# Side-chain replacements in a minibinder against a Micrococcaceae DNA alkylation repair protein

The target is a DNA alkylation repair protein from Micrococcaceae.

Target sequence: MTGEFAIRRLLAADLDRALAVVRTWTAHPDEHVRRLASEGTRPYLPWAVRVPALRARPAATIPLLDALYRDPHEYVRRSVANHLNDLARHAPDAVLETAAGWLAEPDANTAWVVRHGLRTLVKKANPGALALELQINGIRSGHTEFMVEAET

Starting minibinder sequence: MKEIIRELKRLLKQTDNPEIKAAIEDLLEAVEAEARRARSSDGGSSEERSSVYIIFQLILPLIKDLIKNQ

Predicted complex (target, then binder):
Amino acid sequence: MTGEFAIRRLLAADLDRALAVVRTWTAHPDEHVRRLASEGTRPYLPWAVRVPALRARPAATIPLLDALYRDPHEYVRRSVANHLNDLARHAPDAVLETAAGWLAEPDANTAWVVRHGLRTLVKKANPGALALELQINGIRSGHTEFMVEAET
Amino acid sequence: MKEIIRELKRLLKQTDNPEIKAAIEDLLEAVEAEARRARSSDGGSSEERSSVYIIFQLILPLIKDLIKNQ
């Protein structure tokens, strides 16, 4: 949590410059730095300084999440999922578009990231989120007929 | 850690932007707390401690950039 307070104040001071620097952190070899790139830019982070500009421009952080959703470390992927979920309040369509894109280019953890990132929209019965949840359930379970064709 | 603290105190004098000042003050508090923790225990998580130090080193250039462009 140490760097999160400071970075949020800097985001409040100049969102675009701070995000440009934070974008370079998504490739850092240290998972705590990569997690900070996602966690420190969340629009709704408990116990932290508010950054109204993040709420006003919810899509501004999506490129960070696109860089991190397949991160090898769960610590980073968990932050990405929570961040995507935060965006649902003000940018539900962008969240759905982002989630669908990740499911088109997935790794073994992507279904989990998307499910957790869509949890608010699913609770609100958002039709796009429900459709993506069904797609994820078909991938994870043996409930679909096409999985029988694919070597069951 | 002493070099980071010295630099942050120097930068605090170079800005009137209240958000940048607050960021520097928050970072100073965190760096001093980490320095205190390092003195009291060698048994702390050295990996987590190293990551905290790396994070401080990444934030410092961002502060300098924002002050330059304020």
């Amino acid at each position: 949590m140490t760097g999160e307070f400071a970075i949020r104040r800097l985001l409040a001071a100049d969102l675009d410059r701070a995000l440009a620097v934070v974008r370079t952190w998504t490739a850092h070899p240290d998972e705590h730095v990569r997690r900070l790139a996602s966690e420190g830019t969340r629009p709704y982070l408990p116990w932290a300084v508010r950054v109204p500009a993040l709420r006003a421009r919810p899509a501004a952080t999506i490129p960070l999440l696109d860089a991190l959703y397949r991160d090898p470390h769960e610590y980073v992927r968990r932050s990405v999922a929570n961040h995507l979920n935060d965006l649902a309040r003000h940018a539900p369509d962008a969240v759905l578009e982002t989630a669908a894109g990740w499911l088109a280019e997935p790794d073994a953890n992507t279904a989990w990231v998307v499910r957790h990132g869509l949890r608010t929209l699913v609770k609100k019965a958002n039709p796009g989120a429900l459709a993506l949840e069904l797609q994820i359930n078909g991938i994870r379970s043996g409930h679909t007929e096409f999985m029988v064709e694919a070597e069951t | 850690m002493k070099e980071i603290i010295r630099e942050l105190k120097r930068l605090l004098k170079q800005t009137d932007n209240p958000e940048i000042k607050a960021a520097i003050e928050d970072l100073l508090e965190a760096v001093e707390a980490e320095a205190r923790r390092a003195r009291s225990s060698d048994g702390g998580s050295s990996e987590e401690r190293s990551s905290v130090y790396i994070i401080f080193q990444l934030i410092l250039p961002l502060i300098k950039d924002l002050i330059k462009n304020q």

All structures and binding changes described here are computed predictions, not measurements.

Trial 1. Ile55Val shortens a side chain in binder helix 3 that rests against target Leu36. The variant shows essentially unchanged predicted binding, and the starting sequence remains the working design. Val55 has no stable contact with the target, which suggests that the contact with Leu36 is dispensable when the side chain stays hydrophobic.

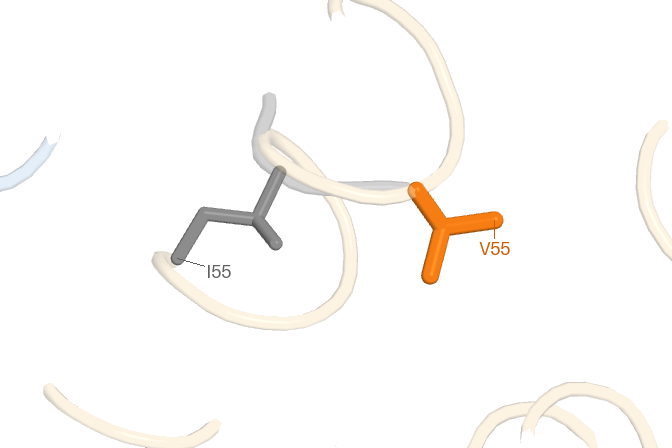
Ile55Val, with the old binder laid onto the new pose, the old side chain gray and the new one orange; target residues, otherwise blue, are too distant to be drawn. The close-ups each come from a single predicted structure, whose polar contacts are dashed; only those that persist from model to model count as bonds in the text.

Trial 2. Ile20Trp+Asp26Trp alters helix 2, where Ile20 grazes target Leu10 and Ala13, and Asp26 lies against target Arg9 and forms a salt bridge with it. Predicted affinity goes down sharply, and the pair is discarded. The variant cannot be placed reliably on the target. Crowding by the large indole rings and loss of the salt bridge are both plausible causes.

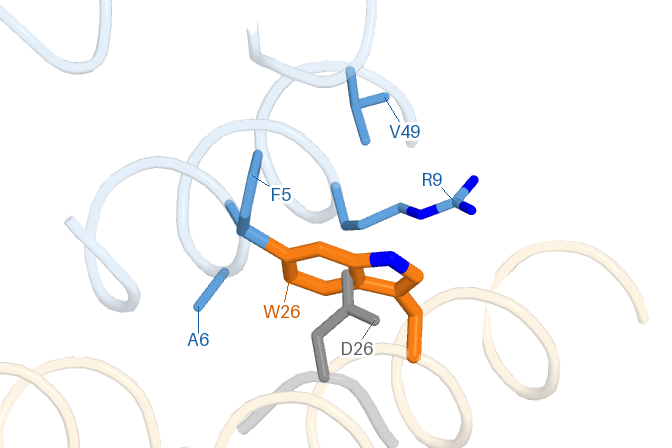
Asp26Trp with target Phe5, Ala6, Arg9 and Val49.

Trial 3. Asn69Asp puts a negative charge at the end of helix 3, where Asn69 leans on target Arg17 and hydrogen-bonds to it. The replacement is predicted to weaken binding and is not kept. Asp69 forms a salt bridge with Arg17 but no longer packs against it. A charge pair at this probably exposed site may not repay the loss of close contact.

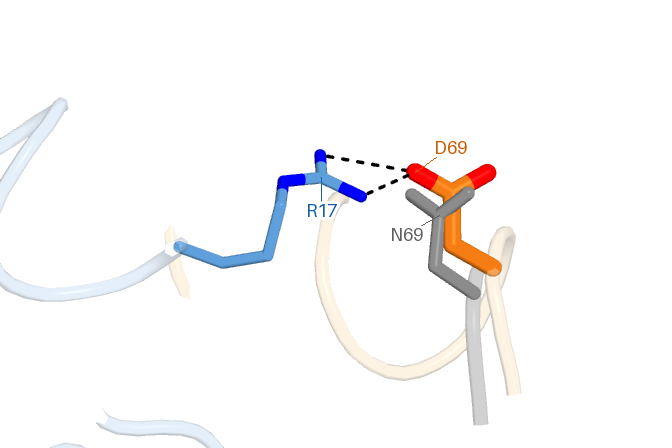
Asn69Asp with target Arg17.

Trial 4. Phe56Leu removes an aromatic ring in helix 3 that only brushes target Thr2. The variant is likely to bind about as well as the working design, which is retained. Leu56 makes no persistent contact, while binder Ile55 gains contact with target Gly3 and binder Ile59 with target Trp25. Either the ring contributes little or these adjustments offset its loss.

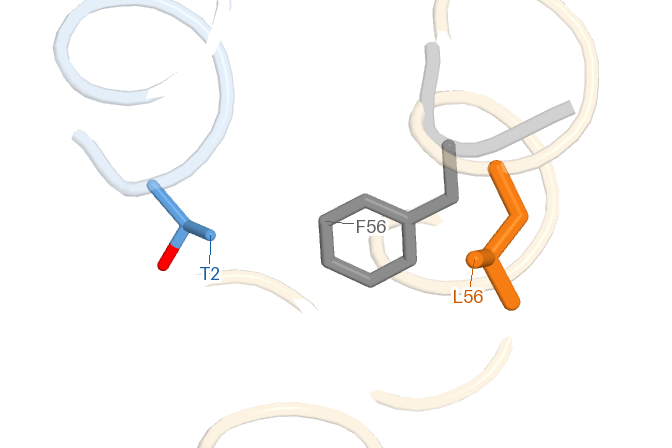
Phe56Leu with target Thr2.

Trial 5. Glu19Phe+Ala38Val changes two positions in helix 2: Glu19 sits against target Ala12 and Ala13, and Ala38 has no regular partner on the target. The pair helps modelled binding, and both replacements enter the working design. Phe19 covers the same alanines, and Val38 stays out of contact. A phenyl ring probably suits this small nonpolar patch better than a carboxylate, which is costly to remove from water, although neither replacement is tested alone.

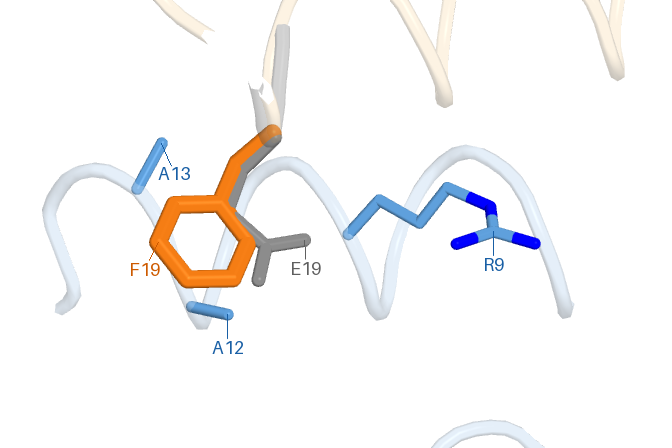
Glu19Phe with target Arg9, Ala12 and Ala13.

Trial 6. Asp26Glu lengthens the acidic side chain that contacts and pairs with target Arg9. The variant shows about the same predicted binding and is not adopted. Glu26 keeps the salt bridge and shifts its packing to target Phe5, while binder Ile59 loses contact with target Gly3. The charge pair appears to accommodate either length of acid.

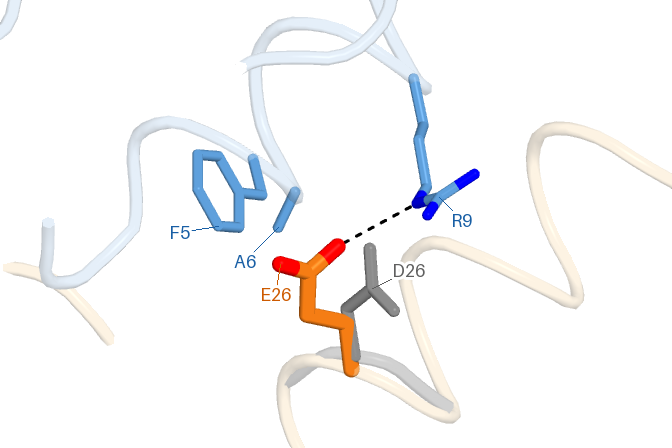
Asp26Glu with target Phe5, Ala6 and Arg9.

Trial 7. Ala23Tyr+Leu66Tyr changes both contacting helices. Ala23 in helix 2 nestles among target Ala6, Arg9 and Leu10, and Leu66 in helix 3 meets target Leu10, Asp14 and Arg17. Computed affinity falls steeply, and the working design stands. No dependable bound arrangement emerges. The space around target Leu10 may be too tight for tyrosine, but the effect cannot be assigned to either position.

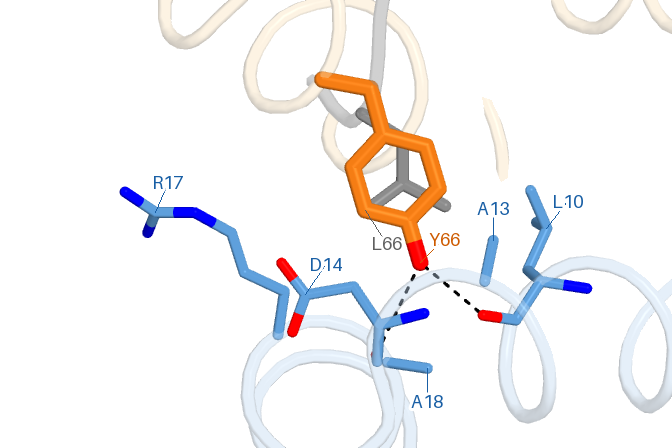
Leu66Tyr with target Leu10, Ala13, Asp14, Arg17 and Ala18.

Trial 8. Asn17Lys+Asp65Trp replaces a binder loop residue that lightly touches target Ala13 and a helix 3 aspartate that forms a salt bridge with target Arg17. The pair is predicted to weaken binding greatly and is dropped. The modelled complex is too uncertain for contacts to be read. Exchanging the charge partner of Arg17 for a bulky ring is a possible cause, though the added lysine may also contribute.

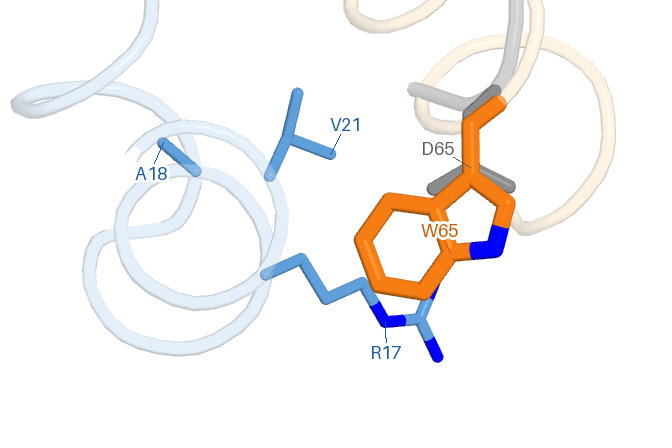
Asp65Trp with target Arg17, Ala18 and Val21.

Trial 9. Leu58Phe+Leu62Ile reshapes the middle of helix 3, where Leu58 contacts target Trp25 and Val33, and Leu62 contacts target Leu10, Ala18 and Val21. The variant is expected to bind less avidly than the working design and is set aside. Both positions keep their partners, with Phe58 adding target His28 and Ile62 adding target Trp25, but binder Ile55 loses target Leu36. The new shapes may seat the helix less well despite reaching more of the target.

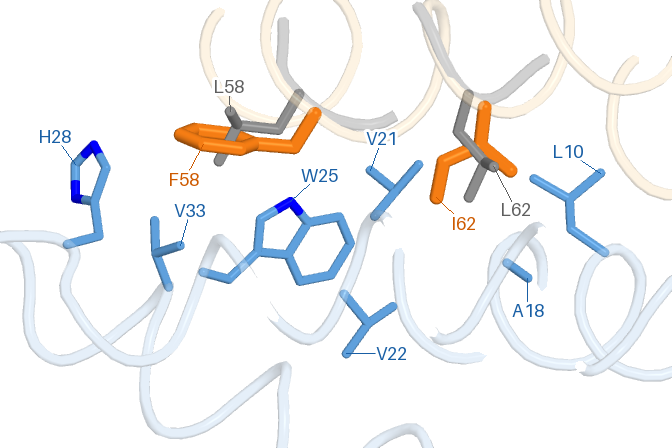
Leu58Phe+Leu62Ile with target Leu10, Ala18, Val21, Trp25, His28 and Val33.

Trial 10. Val52Lys places a long, positively charged side chain at a helix 3 position that has no lasting target contact. The replacement helps predicted binding and joins the working design. Lys52 lies against target Thr2, and binder Asp26 gains contact with target Phe5. No new salt bridge appears, so the benefit probably comes from the longer reach of lysine or a small resettling of the binder.

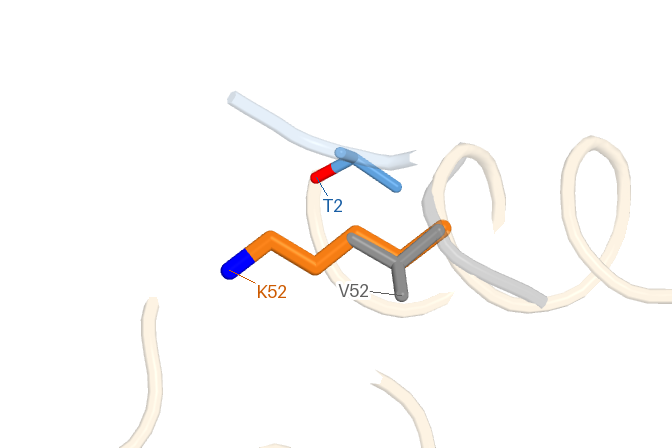
Val52Lys with target Thr2.

Trial 11. Ala22Met+Ala23Arg enlarges adjacent residues in helix 2. Ala22 touches target Arg9, and Ala23 now rests on target Ala6 and Leu10. The variant shows much poorer predicted binding and is rejected. It has no reliable docking position. As in trial 7, a large residue at position 23 may hold the helices apart, and Arg23 could also repel target Arg9. A contribution from Met22 cannot be excluded.

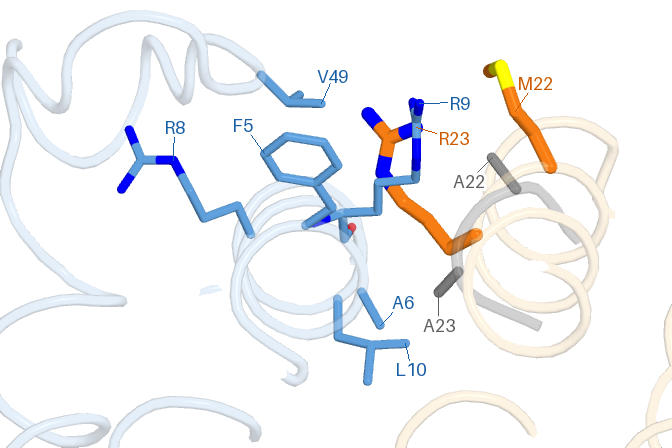
Ala22Met+Ala23Arg laid onto the earlier design's pose, with target Phe5, Ala6, Arg8, Arg9, Leu10 and Val49.

Trial 12. Ile55Asn substitutes a polar amide for a side chain that now contacts target Thr2, His32 and Leu36. Predicted affinity goes down by a wide margin, and Ile55 is retained. Asn55 only skims Leu36. Binder Ser51 loses its hydrogen bond to target Asp30, and binder Asp26 loses target Phe5 and Ala6, although binder Ile59 gains Ala6. Since valine is tolerated in the earlier background of trial 1, polarity is a likelier cause than reduced size.

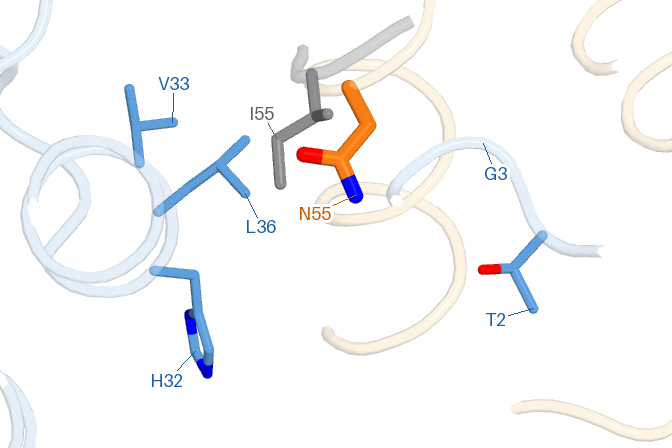
Ile55Asn with target Thr2, Gly3, His32, Val33 and Leu36.

Trial 13. Ala23Val+Asp26Glu modifies the alanine facing target Ala6 and Leu10, together with the aspartate that touches target Phe5, Ala6 and Arg9 and pairs with that arginine. The combination is predicted to weaken binding severely and is not kept. The binder finds no well-defined position on the target. Asp26Glu alone is neutral in trial 6, before Lys52 is present, so Val23 is the likelier cause. Even a small branched side chain may not fit here.

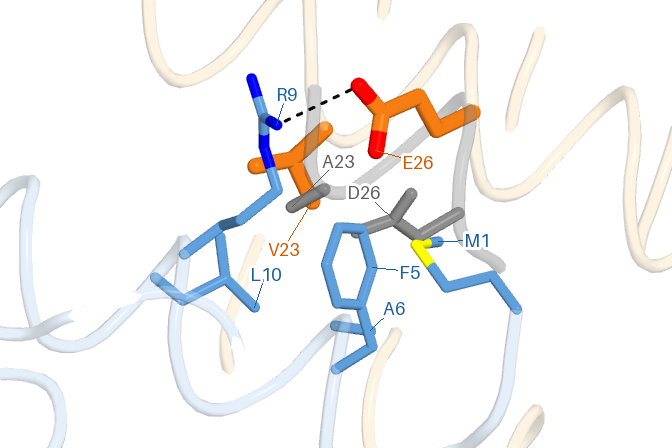
Ala23Val+Asp26Glu with target Met1, Phe5, Ala6, Arg9 and Leu10.

Trial 14. Pro61Gln+Asn69His alters helix 3 at a proline with no consistent target contact and at the asparagine lying against target Arg17. The variant is expected to bind more avidly than the working design and takes its place. Gln61 remains out of contact, His69 keeps the packing against Arg17, and binder Leu66 loses target Asp14. These contacts do not explain the gain. Removing a proline may regularize the helix, or the histidine ring may lie well against arginine, but the two effects are not separated.

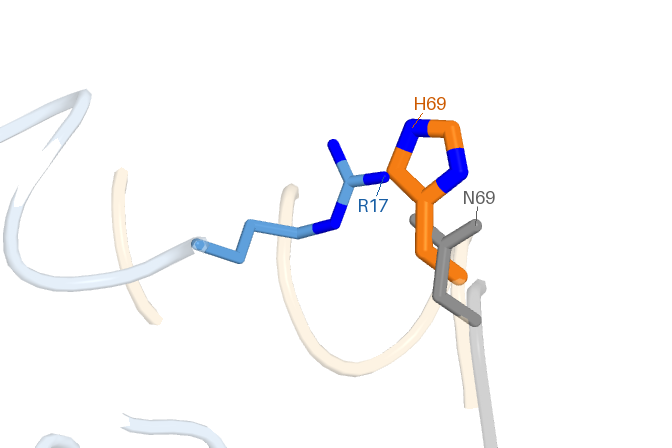
Asn69His with target Arg17.

Trial 15. Asp42Ser+Phe56Tyr changes a loop residue without stable target contacts and adds a hydroxyl to the ring that now rests on target Thr2. The pair neither helps nor hurts computed binding and is not carried forward. Ser42 stays out of contact and Tyr56 still meets Thr2, so the hydroxyl seems to add nothing useful.

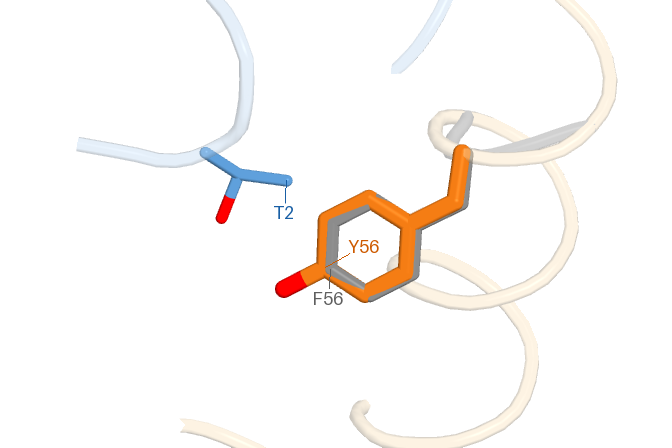
Phe56Tyr with target Thr2.

Trial 16. Ala23Gly removes the methyl group that contacts target Ala6 and Leu10. The variant shows essentially unchanged predicted binding, and the working design keeps alanine. Gly23 makes only glancing contact with target Ala6, Arg9 and Leu10. Taken with the variants containing tyrosine, arginine or valine here, this suggests that staying small matters more than the contacts of the methyl group.

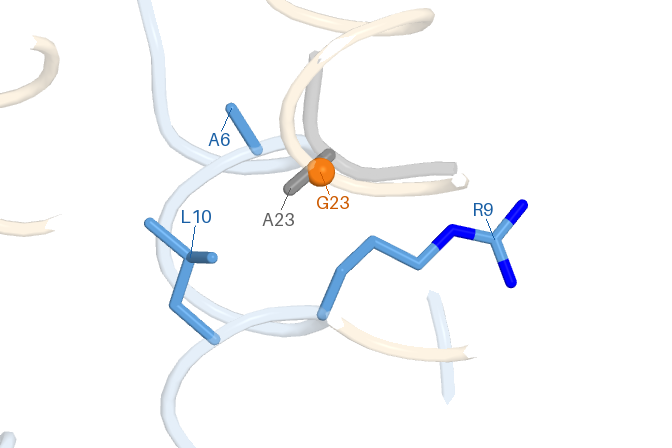
Ala23Gly with target Ala6, Arg9 and Leu10.

Trial 17. Phe56Tyr is applied alone to the ring beside target Thr2. Modelled affinity holds steady, and Phe56 stays. This time Tyr56 has no persistent target contact, and binder Lys52 also parts from Thr2. Contacts with this threonine, next to the start of the target chain, appear to be easily rearranged.

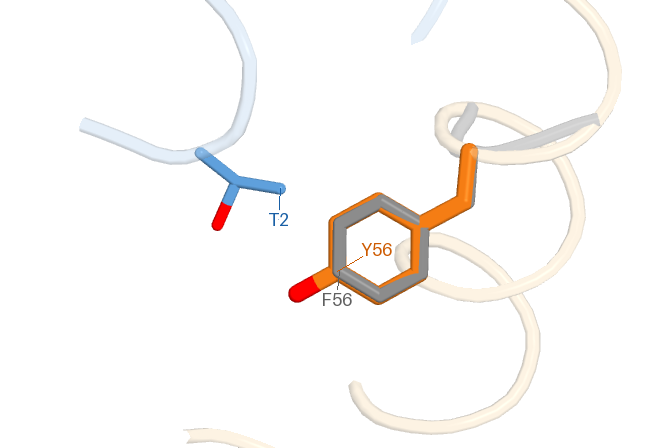
Phe56Tyr with target Thr2.

Trial 18. Leu11Ala+Ala23Gly trims a helix 1 residue that does not engage the target, along with the alanine facing target Ala6 and Leu10. The pair is predicted to leave binding about the same and is not adopted. Ala11 makes no stable contact, and Gly23 again grazes target Ala6, Arg9 and Leu10. Binder Lys52 once more loses target Thr2 without evident cost, so that contact alone may not account for the gain in trial 10.

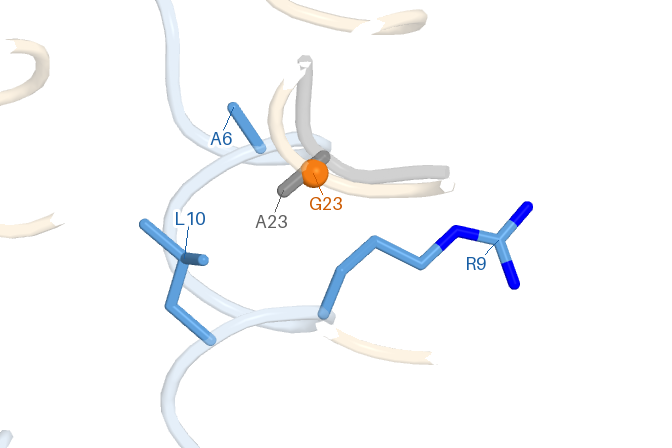
Ala23Gly with target Ala6, Arg9 and Leu10.

Trial 19. Leu27Ile+Leu62Ala changes a helix 2 leucine that just reaches target Ala6 and a helix 3 leucine set among target Leu10, Ala18, Val21 and Trp25. The variant is likely to bind about as well as the working design, which is left unchanged. Ala62 keeps only faint contact with Leu10, Val21 and Trp25, while Ile27 settles against Ala6 and binder Asp65 gains target Val21. These gains may offset the lost packing, or Leu62 may matter less than its contacts imply.

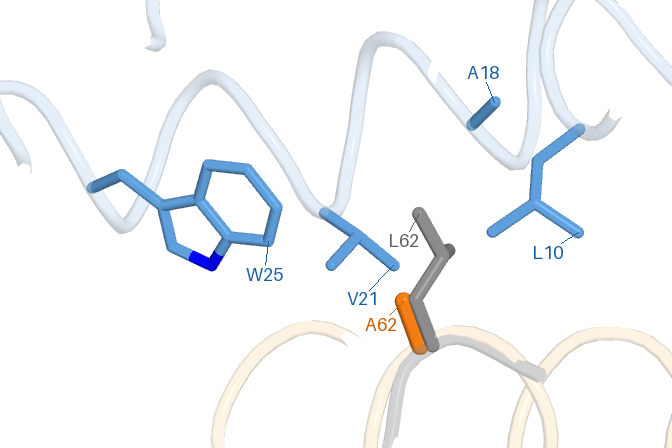
Leu62Ala with target Leu10, Ala18, Val21 and Trp25.

The best design overall is the one from trial 14, which carries Glu19Phe+Ala38Val+Val52Lys+Pro61Gln+Asn69His. It is predicted to bind far better than the starting design, and its interface is modelled with confidence.

Final minibinder sequence: MKEIIRELKRLLKQTDNPFIKAAIEDLLEAVEAEARRVRSSDGGSSEERSSKYIIFQLILQLIKDLIKHQ

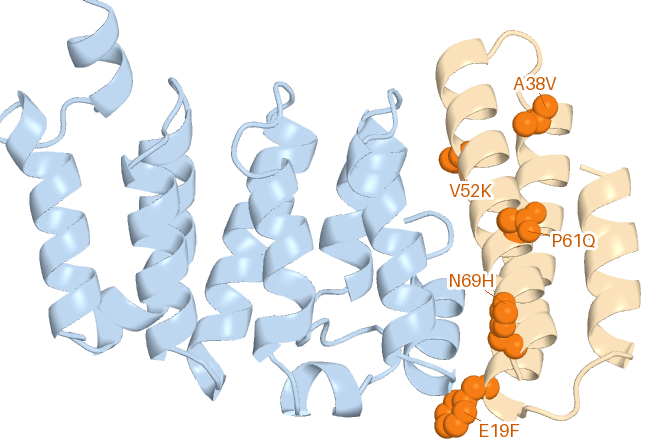
The whole final complex, with the target pale blue, the binder pale orange and the side chains that differ from the start as orange spheres.

The predictions favor a binder that presents a largely nonpolar face from helices 2 and 3, bordered by polar contacts. On helix 2, they favor alanine or glycine at position 23, opposite target Ala6 and Leu10, and aspartate or glutamate at position 26 to pair with target Arg9. Binder Ala22 also meets that arginine. Phenylalanine at position 19 appears to suit target Ala12 and Ala13, although it is introduced together with Val38.

On helix 3, binder Ile55, Leu58, Ile59, Leu62, Ile63 and Leu66 cover a hydrophobic stretch that includes target Ile7, Leu10, Val21, Trp25, Val33 and Leu36. Position 55 is best kept nonpolar, as isoleucine or valine. At one end, binder Ser51 hydrogen-bonds to target Asp30 and His32, and lysine is preferred to valine at position 52. At the other, the predictions favor a residue at position 69 that lies against target Arg17, with histidine faring best when accompanied by Pro61Gln. Position 56 accepts phenylalanine, leucine or tyrosine.

The predictions disfavor asparagine at binder position 55, aspartate at position 69 and the Leu58Phe+Leu62Ile pair. They also strongly disfavor every variant that enlarges Ala23 or puts tryptophan in place of the salt-bridging Asp26 or Asp65, though each of those variants carries a second replacement. Against this target, they suggest that matching the size and polarity of each site matters more than adding bulk or contacts.